Side-chain swaps in an antibody Fv against a NIPSNAP domain-containing protein

Target, a NIPSNAP domain-containing protein: MTSSIDLEQPRMKVTCHVRYVINPEMIEEFEHYAKLWIPLVERFGGQHHGYFLPSEGANDIALALFSFPSLAVYEIYRNNSAKDTACLAAFGYAKKHKFILRYERNFMRPVLG

Starting Fv: VH: EVQLVQSGAEVKKPGSSVKVSCKASGYIFTFHNISWVRQAPGQGLEWMGEIDLEFDNTYYAQKFQGRVTITADESTSTAYMELSSLRSEDTAVYYCARSGFFGFYLGYWGQGTLVTVSS VL: NFMLTQPHSVSESPGKTVTISCTRSSGSIGRSYMQWYQQRPGSAPTTVIYRNTNRPSGVPDRFSGSIDSSSNSASLTISGLKTEDEADYYCQSYDRSKGGVVFGGGTKLTVL

Modelled complex:
């Protein structure tokens, strides 16, 4: 253990990988959605590693990666996001435009060196 | 407390349609998928389809494609399953079930709705 | 598409241990999480195991789940059997290629 005055930093023990199938005609709308979520995840104690949009190759696959200290903290984030005005606006934006056709969330153990 | 409360039993004639409701409470309705599962008398569980309320997408088992319609009303936190062109083989208990946050398990189930199809 | 195969019935005496198998017909058992449900007569199913090995709150620790990659199967093990454990048990997984839920055929557990 460190000295009695040191504070332990949160360790990110889980990474959420989200694979989206998106409407390729609505990439700009998806990018706007991504920009909304990066700071929102961080406001709730997550570490966002970014969104990755089509460039070369498949035109309809996007990825997002973000981490939390635990699945319990992730669950608290999800529940609290439902009460947050900015999160509700982001949820509404996606529902209105329907650019996400399918998605998959996988919770992974990070190995960072 | 999570609850899923379904509409009451129905008796239907062949060729007609049935619409079963599933009212959800105790959680954020749009954050969890609702699946519909049926069970004929003495038989096993059979998945019919589900609705993804977060992104408003619907998925159907191939067996029911074209006969089943799954919808939801967010203002009342209620999901619906409508099965058309009913046959006697559609006599079953119909369940709604909510998925959990993690993986594709059906963590909470409604009480079931008996649909009897007879002439 | 894959199927999940369970024995039709199993029986065992109170206080003993029973294992119910669930074999996946194609693709690795490890590709998707396995769930187990208990259904008593006249009642909706309830979850006893989720994500291969986890118990929901309120499920006794005598219920356990496991995965065996070599036989491509999952198992539900119930130790210290009680008469109240007499029920139908279903395994369930998810078909990622077709986007749907797959149930096993169910196993009737009789406690004699």

The site spanned helices and strands of the target. Its helical part included Leu71, Tyr74, Glu75, Arg78, Ala82, Phe91, Ala94 and Lys95, and a loop bearing Lys98 and Ile100 led into a strand with Leu101, Arg102, Tyr103, Arg105 and Phe107. The starting Fv met this surface mainly through its heavy chain. Numbering is sequential along each chain and follows no antibody scheme. All structures and outcomes came from computational prediction, and none was measured.

The first mutant carried heavy p.Asn57Leu in CDR-H2, where the asparagine had hydrogen-bonded to the backbone of target Ile100 and Leu101. Predicted affinity rose sharply, and this became the parent sequence. The leucine lay against target Leu101 and Tyr103. Covering this nonpolar patch was probably worth more than the lost hydrogen bonds, since water can satisfy an exposed backbone about as well as asparagine can.

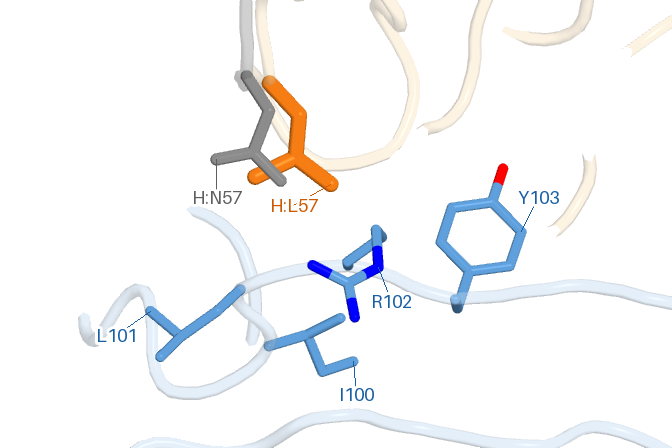
Heavy p.Asn57Leu is shown with target Ile100, Leu101, Arg102 and Tyr103, with the old side chain gray, the new one orange and the target's residues blue. Here and below, any dashes link polar atoms that lie close in one sampled model; a bond that most other predictions lack is treated as absent in the text.

Heavy p.Glu54Asp + p.Tyr59Gly + p.Phe101Tyr changed CDR-H2 and CDR-H3 together. Glu54 had formed salt bridges with target Arg78 and Arg105, Tyr59 had rested on target Arg102, and Phe101 had packed against target Glu75 and Arg78. In this mutant, predicted recognition of the target was far poorer, and the parent sequence was kept. The complex could not be modelled reliably, so the new contacts were unknown. A shorter acid may have fallen short of the arginines, and glycine may have loosened CDR-H2, but neither swap was tested alone.

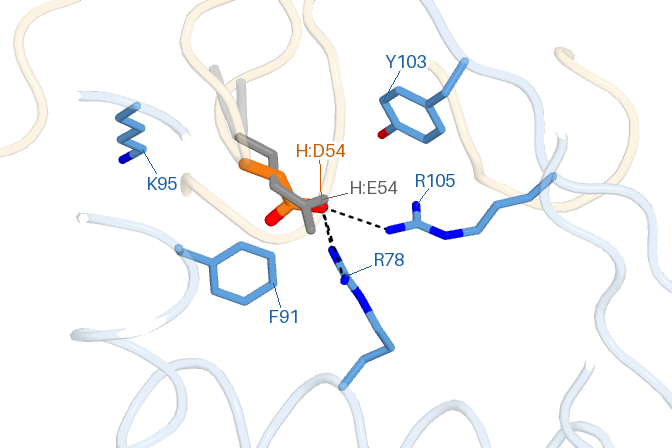
Heavy p.Glu54Asp is shown among target Arg78, Phe91, Lys95, Tyr103 and Arg105.

The next mutant combined heavy p.Phe55Met + p.Asp56Glu with light p.Arg96Lys. Heavy Phe55 had sat against target Ala94, Ile100 and Tyr103, and heavy Asp56 had paired with target Lys98. Light Arg96, in CDR-L3, had made a salt bridge to target Glu104 and a hydrogen bond to target Asn106. The interface was predicted to be much less stable, and the swaps were dropped. No trustworthy arrangement of the complex emerged. Each swap preserved charge or hydrophobic character, which suggested that shape or reach mattered at one or more of these positions.

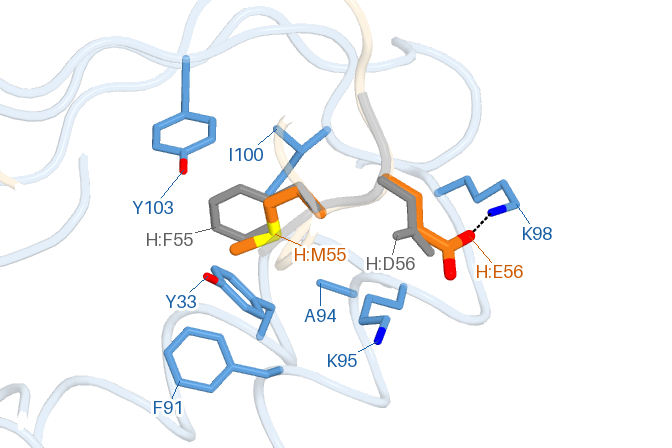
Heavy p.Phe55Met + p.Asp56Glu is shown with target Tyr33, Phe91, Ala94, Lys95, Lys98, Ile100 and Tyr103.

Heavy p.Thr30Ile + p.Leu53Gly altered neighbors of target Lys95. Thr30, in CDR-H1, had only grazed it, while Leu53, in CDR-H2, had held it through a backbone hydrogen bond. The pair strengthened predicted binding and was carried forward. Ile30 still only grazed the lysine, and Gly53 kept the bond. Nearby, heavy Glu54 gained packing against target Phe91, and heavy Asp56 lost its salt bridge to target Lys98. CDR-H2 may have settled differently, though the contacts did not show which swap was responsible.

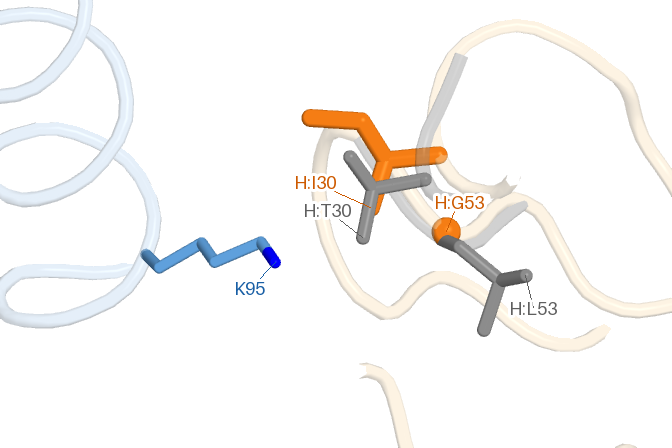
Heavy p.Thr30Ile + p.Leu53Gly is shown beside target Lys95.

Heavy p.Gly53Ala then added a methyl group to the residue whose backbone bonded to target Lys95. Predicted binding held steady, and the parent sequence kept glycine. Alanine made the same bond, and the salt bridge from heavy Asp56 to target Lys98 returned without evident benefit. The special flexibility of glycine therefore seemed unnecessary here.

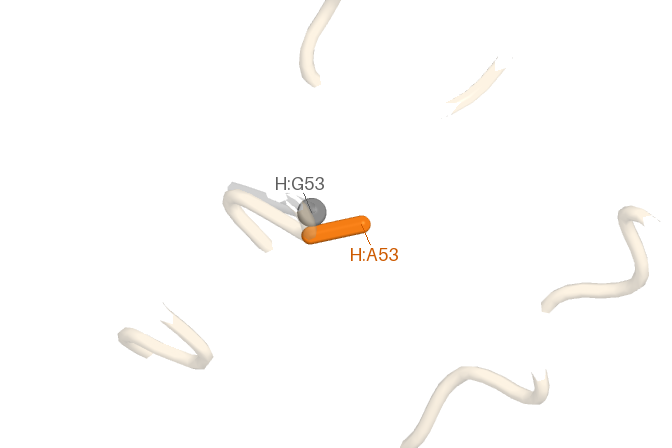
Heavy p.Gly53Ala is shown with no target residue close enough to be drawn.

Heavy p.Phe101Tyr was next tried alone, adding a hydroxyl to a CDR-H3 ring that lay against target Glu75. Computationally, the mutant bound comparably to the parent sequence, and it was not adopted. The tyrosine touched target Tyr74 as well as Glu75. This tolerance pointed toward heavy p.Glu54Asp or p.Tyr59Gly as the source of the earlier large loss, although the parent sequence had changed in between.

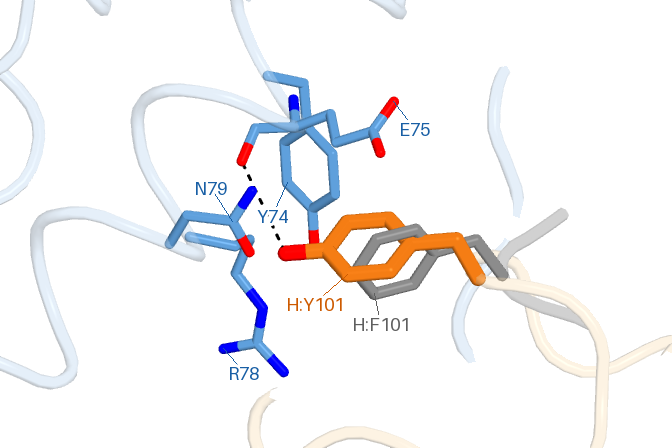
Heavy p.Phe101Tyr is shown with target Tyr74, Glu75, Arg78 and Asn79.

In heavy p.Ile28Pro + light p.Lys98Leu, the CDR-H1 isoleucine had packed against target Asn79 and Ala82, whereas the CDR-L3 lysine had made no lasting contact. Predicted affinity was flat, and the parent sequence stood. Proline touched the same target residues, the leucine stayed out of the interface, and heavy Ile30 gained contact with target Phe91. A compact nonpolar ring apparently served as well as a branched chain on this part of the helix.

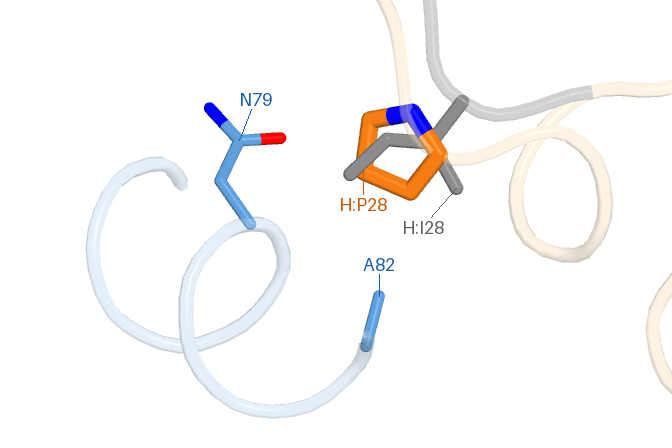
Heavy p.Ile28Pro is shown beside target Asn79 and Ala82.

Heavy p.Phe55Leu replaced the CDR-H2 ring that had fitted against target Ala94, Ile100 and Tyr103. Modelled recognition of the target was far poorer, so phenylalanine stayed. Leucine still reached target Ile100 and Tyr103 but lost Ala94, and a restored salt bridge from heavy Asp56 to target Lys98 did not compensate. Hydrophobicity alone was evidently insufficient. The broad ring probably filled the space between helix and strand in a way that the smaller leucine could not.

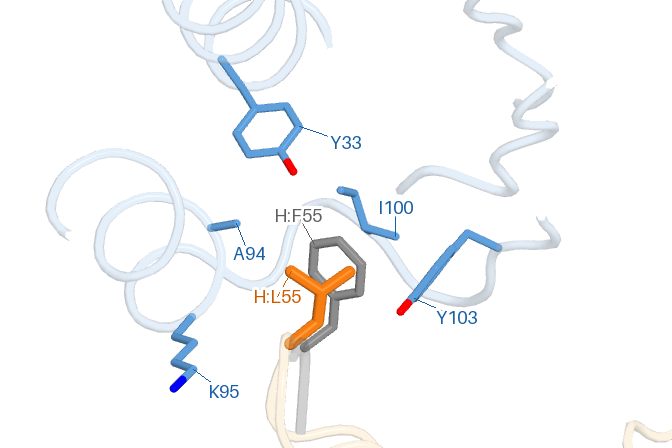
Heavy p.Phe55Leu is shown among target Tyr33, Ala94, Lys95, Ile100 and Tyr103.

Heavy p.Phe31Leu + p.Phe101Met exchanged two rings facing the target's helices. Phe31, in CDR-H1, had touched target Arg78, Ala82 and Phe91, and Phe101 had touched target Glu75. Together the swaps strengthened computed binding, and both entered the parent sequence. Leu31 lay against target Arg78, Asn79 and Ala82, Met101 extended along target Tyr74, Glu75 and Arg78, and heavy Ile30 now met target Phe91. Aliphatic chains may have followed this surface more closely than rigid rings did, but the gain could be assigned only to the pair.

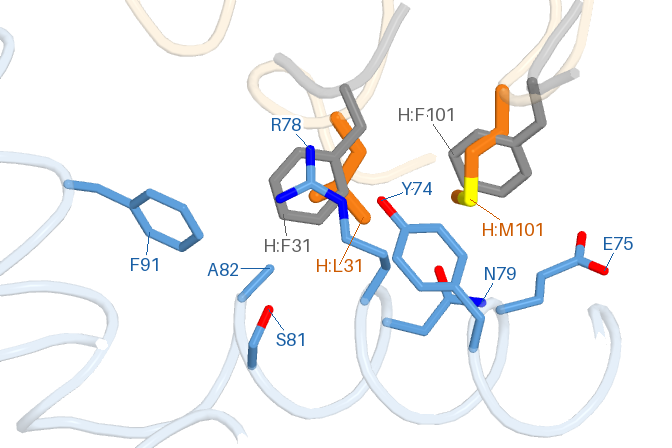
Heavy p.Phe31Leu + p.Phe101Met is shown with target Tyr74, Glu75, Arg78, Asn79, Ser81, Ala82 and Phe91.

Heavy p.Asp56Arg + light p.Arg96Asn reversed one charge and removed another. The aspartate had been resting against target Lys95, and the arginine had bonded to target Glu104 and Asn106. Predicted binding deteriorated, and neither swap was kept. Heavy Arg56 made only glancing contact with target Lys95, as did light Asn96 with target Glu104, and heavy Gly53 lost its backbone bond to target Lys95. A positive charge near the target's lysines, the loss of the light chain's salt bridge, or both could have accounted for the decline.

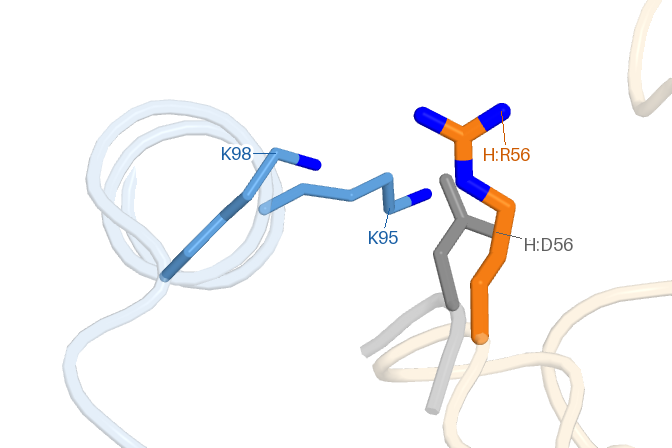
Heavy p.Asp56Arg is shown beside target Lys95 and Lys98.

Heavy p.Asp52Met + p.Tyr59Glu changed CDR-H2 residues facing the target's strand. Asp52 had both packed against and hydrogen-bonded to target Tyr103, and Tyr59 had leaned on target Arg102. Computationally, this mutant bound less favorably than the parent sequence and was set aside. Met52 kept the packing without the hydrogen bond, while Glu59 formed a salt bridge with target Arg102. An ion pair competing with water may have been too little return for the lost bond and aromatic contact.

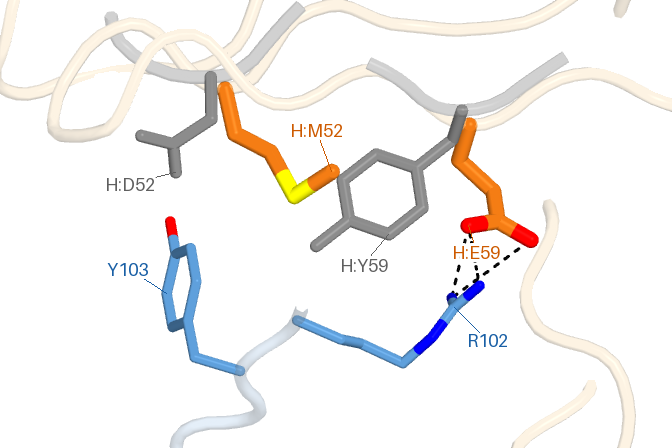
Heavy p.Asp52Met + p.Tyr59Glu is shown with target Arg102 and Tyr103.

Another mutant joined heavy p.Phe55Ile + p.Leu57Met to light p.Arg96Tyr. In the parent sequence, heavy Phe55 touched target Tyr33, Ala94, Ile100 and Tyr103, heavy Leu57 covered target Ile100 through Tyr103, and light Arg96 bonded to target Glu104 and Asn106. The resulting interface was predicted to be less stable, and the parent sequence was retained. Ile55 reached only target Ile100 and Tyr103, Met57 kept only target Leu101, and Tyr96 lay against target Glu104 without the former polar bonds. Heavy Asp56 gained a salt bridge and a backbone hydrogen bond to target Lys98, and heavy Tyr59 bonded to the backbone of target Leu101. These additions apparently did not offset the thinner packing and the missing arginine, whose separate costs were unknown.

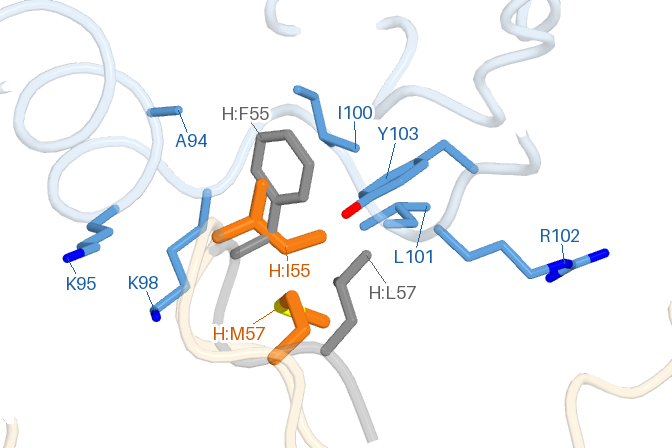
Heavy p.Phe55Ile + p.Leu57Met is shown with target Ala94, Lys95, Lys98 and Ile100 through Tyr103.

Heavy p.His32Tyr + p.Gly53Thr came together with light p.Ser32Asn. Neither the CDR-H1 histidine nor the CDR-L1 serine had touched the target consistently, and the glycine had supplied the backbone bond to target Lys95. Predicted affinity went up, and all three swaps passed into the parent sequence. Heavy Thr53 preserved that bond, while heavy Tyr32 and light Asn32 formed no persistent contacts. The contacts did not explain the gain, and better support of the loops was only a possibility.

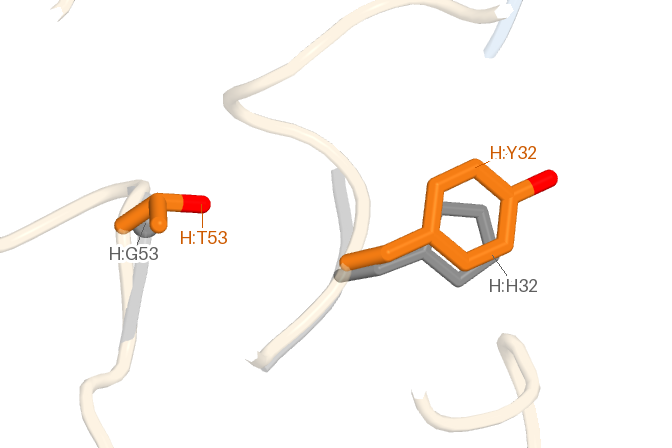
Heavy p.His32Tyr + p.Gly53Thr is shown with no target residue near enough to be drawn.

Heavy p.Leu31Ser + p.Leu57Trp was combined with light p.Lys98Phe. Heavy Leu31 had lain against target Arg78, Asn79 and Ala82, and heavy Leu57 against target Ile100, Leu101 and Tyr103, while light Lys98 had no regular partner on the target. Predicted recognition was far poorer, and the mutant was discarded. Its placement on the target was too uncertain for contacts to be read. Serine may have given up packing on the helix, and tryptophan may have been too bulky for the strand, but the effects could not be separated.

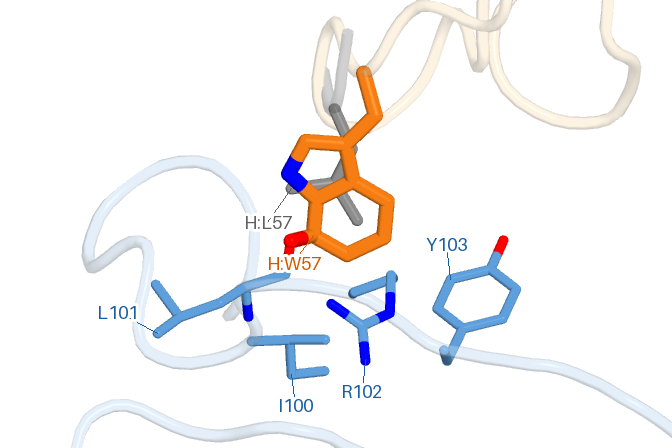
Heavy p.Leu57Trp is shown with target Ile100, Leu101, Arg102 and Tyr103.

Light p.Arg31Ser removed a CDR-L1 charge that had made no sustained contact with the target. The modelled interface was about as stable as before, and the parent sequence kept arginine. Serine did not engage the target either, which suggested that the position lay outside the working interface.

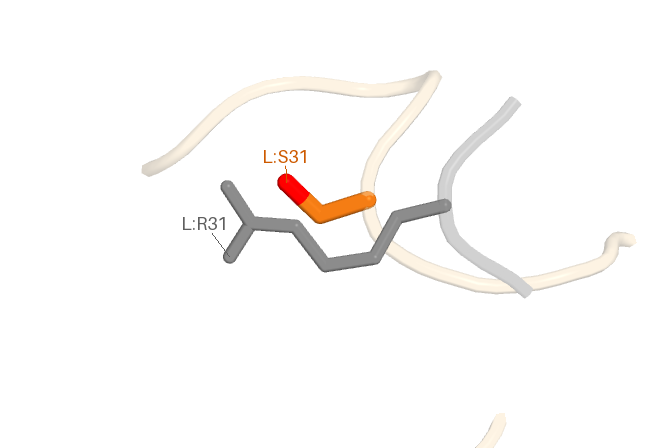
Light p.Arg31Ser is shown with no target residue within drawing distance.

Heavy p.Phe104Asn put a small polar side chain in place of a CDR-H3 ring that had not consistently touched the target. The swap left predicted binding essentially as it was and was not carried forward. Asparagine likewise found no partner, so this side chain seemed to contribute little to recognition despite its place in CDR-H3.

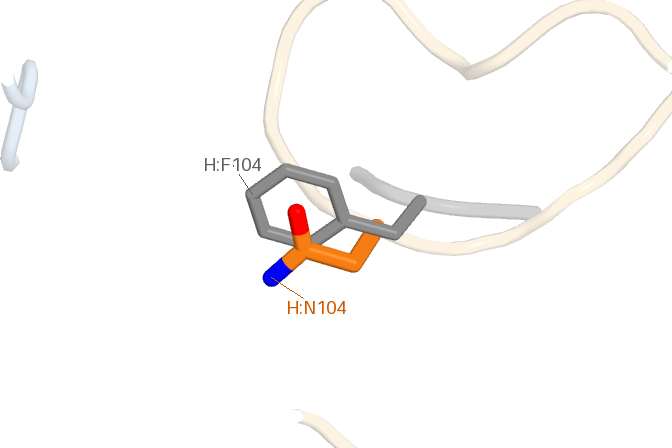
Heavy p.Phe104Asn is shown with no target residue close enough to appear.

The best design overall carried heavy p.Thr30Ile + p.Phe31Leu + p.His32Tyr + p.Leu53Thr + p.Asn57Leu + p.Phe101Met and light p.Ser32Asn. It was predicted to bind far better than the starting Fv, and its interface was modelled with confidence.

Final Fv: VH: EVQLVQSGAEVKKPGSSVKVSCKASGYIFILYNISWVRQAPGQGLEWMGEIDTEFDLTYYAQKFQGRVTITADESTSTAYMELSSLRSEDTAVYYCARSGMFGFYLGYWGQGTLVTVSS VL: NFMLTQPHSVSESPGKTVTISCTRSSGSIGRNYMQWYQQRPGSAPTTVIYRNTNRPSGVPDRFSGSIDSSSNSASLTISGLKTEDEADYYCQSYDRSKGGVVFGGGTKLTVL

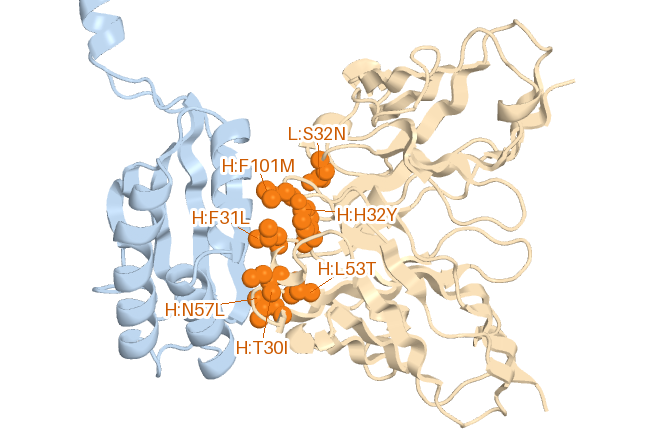
The whole final complex is shown with the target pale blue, the binder pale orange and the side chains that differ from the start as orange spheres.

The predictions favored an interface centered on CDR-H2, with closely fitted nonpolar side chains around target Ile100 and Tyr103. The firmest evidence, from single swaps, supported phenylalanine at heavy 55 and leucine at heavy 57. Around them, the favored designs kept heavy Asp52 bonded to target Tyr103, heavy Glu54 paired with target Arg78 and Arg105, and heavy Tyr59 on target Arg102, although these were changed only in combinations. Heavy 53 bonded to target Lys95 through the backbone with every side chain tried. On the helices, the predictions favored aliphatic residues at heavy 30, 31 and 101, each introduced alongside another swap. Heavy Phe102, against target Leu71, Tyr74, Glu75 and Phe107, and heavy framework Glu74, paired with target Lys95, also carried contacts but were never varied.

The clearest thing to avoid was a smaller, nonaromatic residue at heavy 55, since every mutant containing one lost predicted affinity. Combined swaps also argued, less directly, against shortening heavy Glu54, removing the hydrogen bond of heavy Asp52 or the ring of heavy Tyr59, placing serine at heavy 31, arginine at heavy 56 or tryptophan at heavy 57, and replacing light Arg96. The swaps tried at heavy 28, heavy 104 and light 31 made little difference. New salt bridges did not rescue mutants that had lost other contacts, so the predictions favored securing the nonpolar fit first and preserving the polar bonds around it.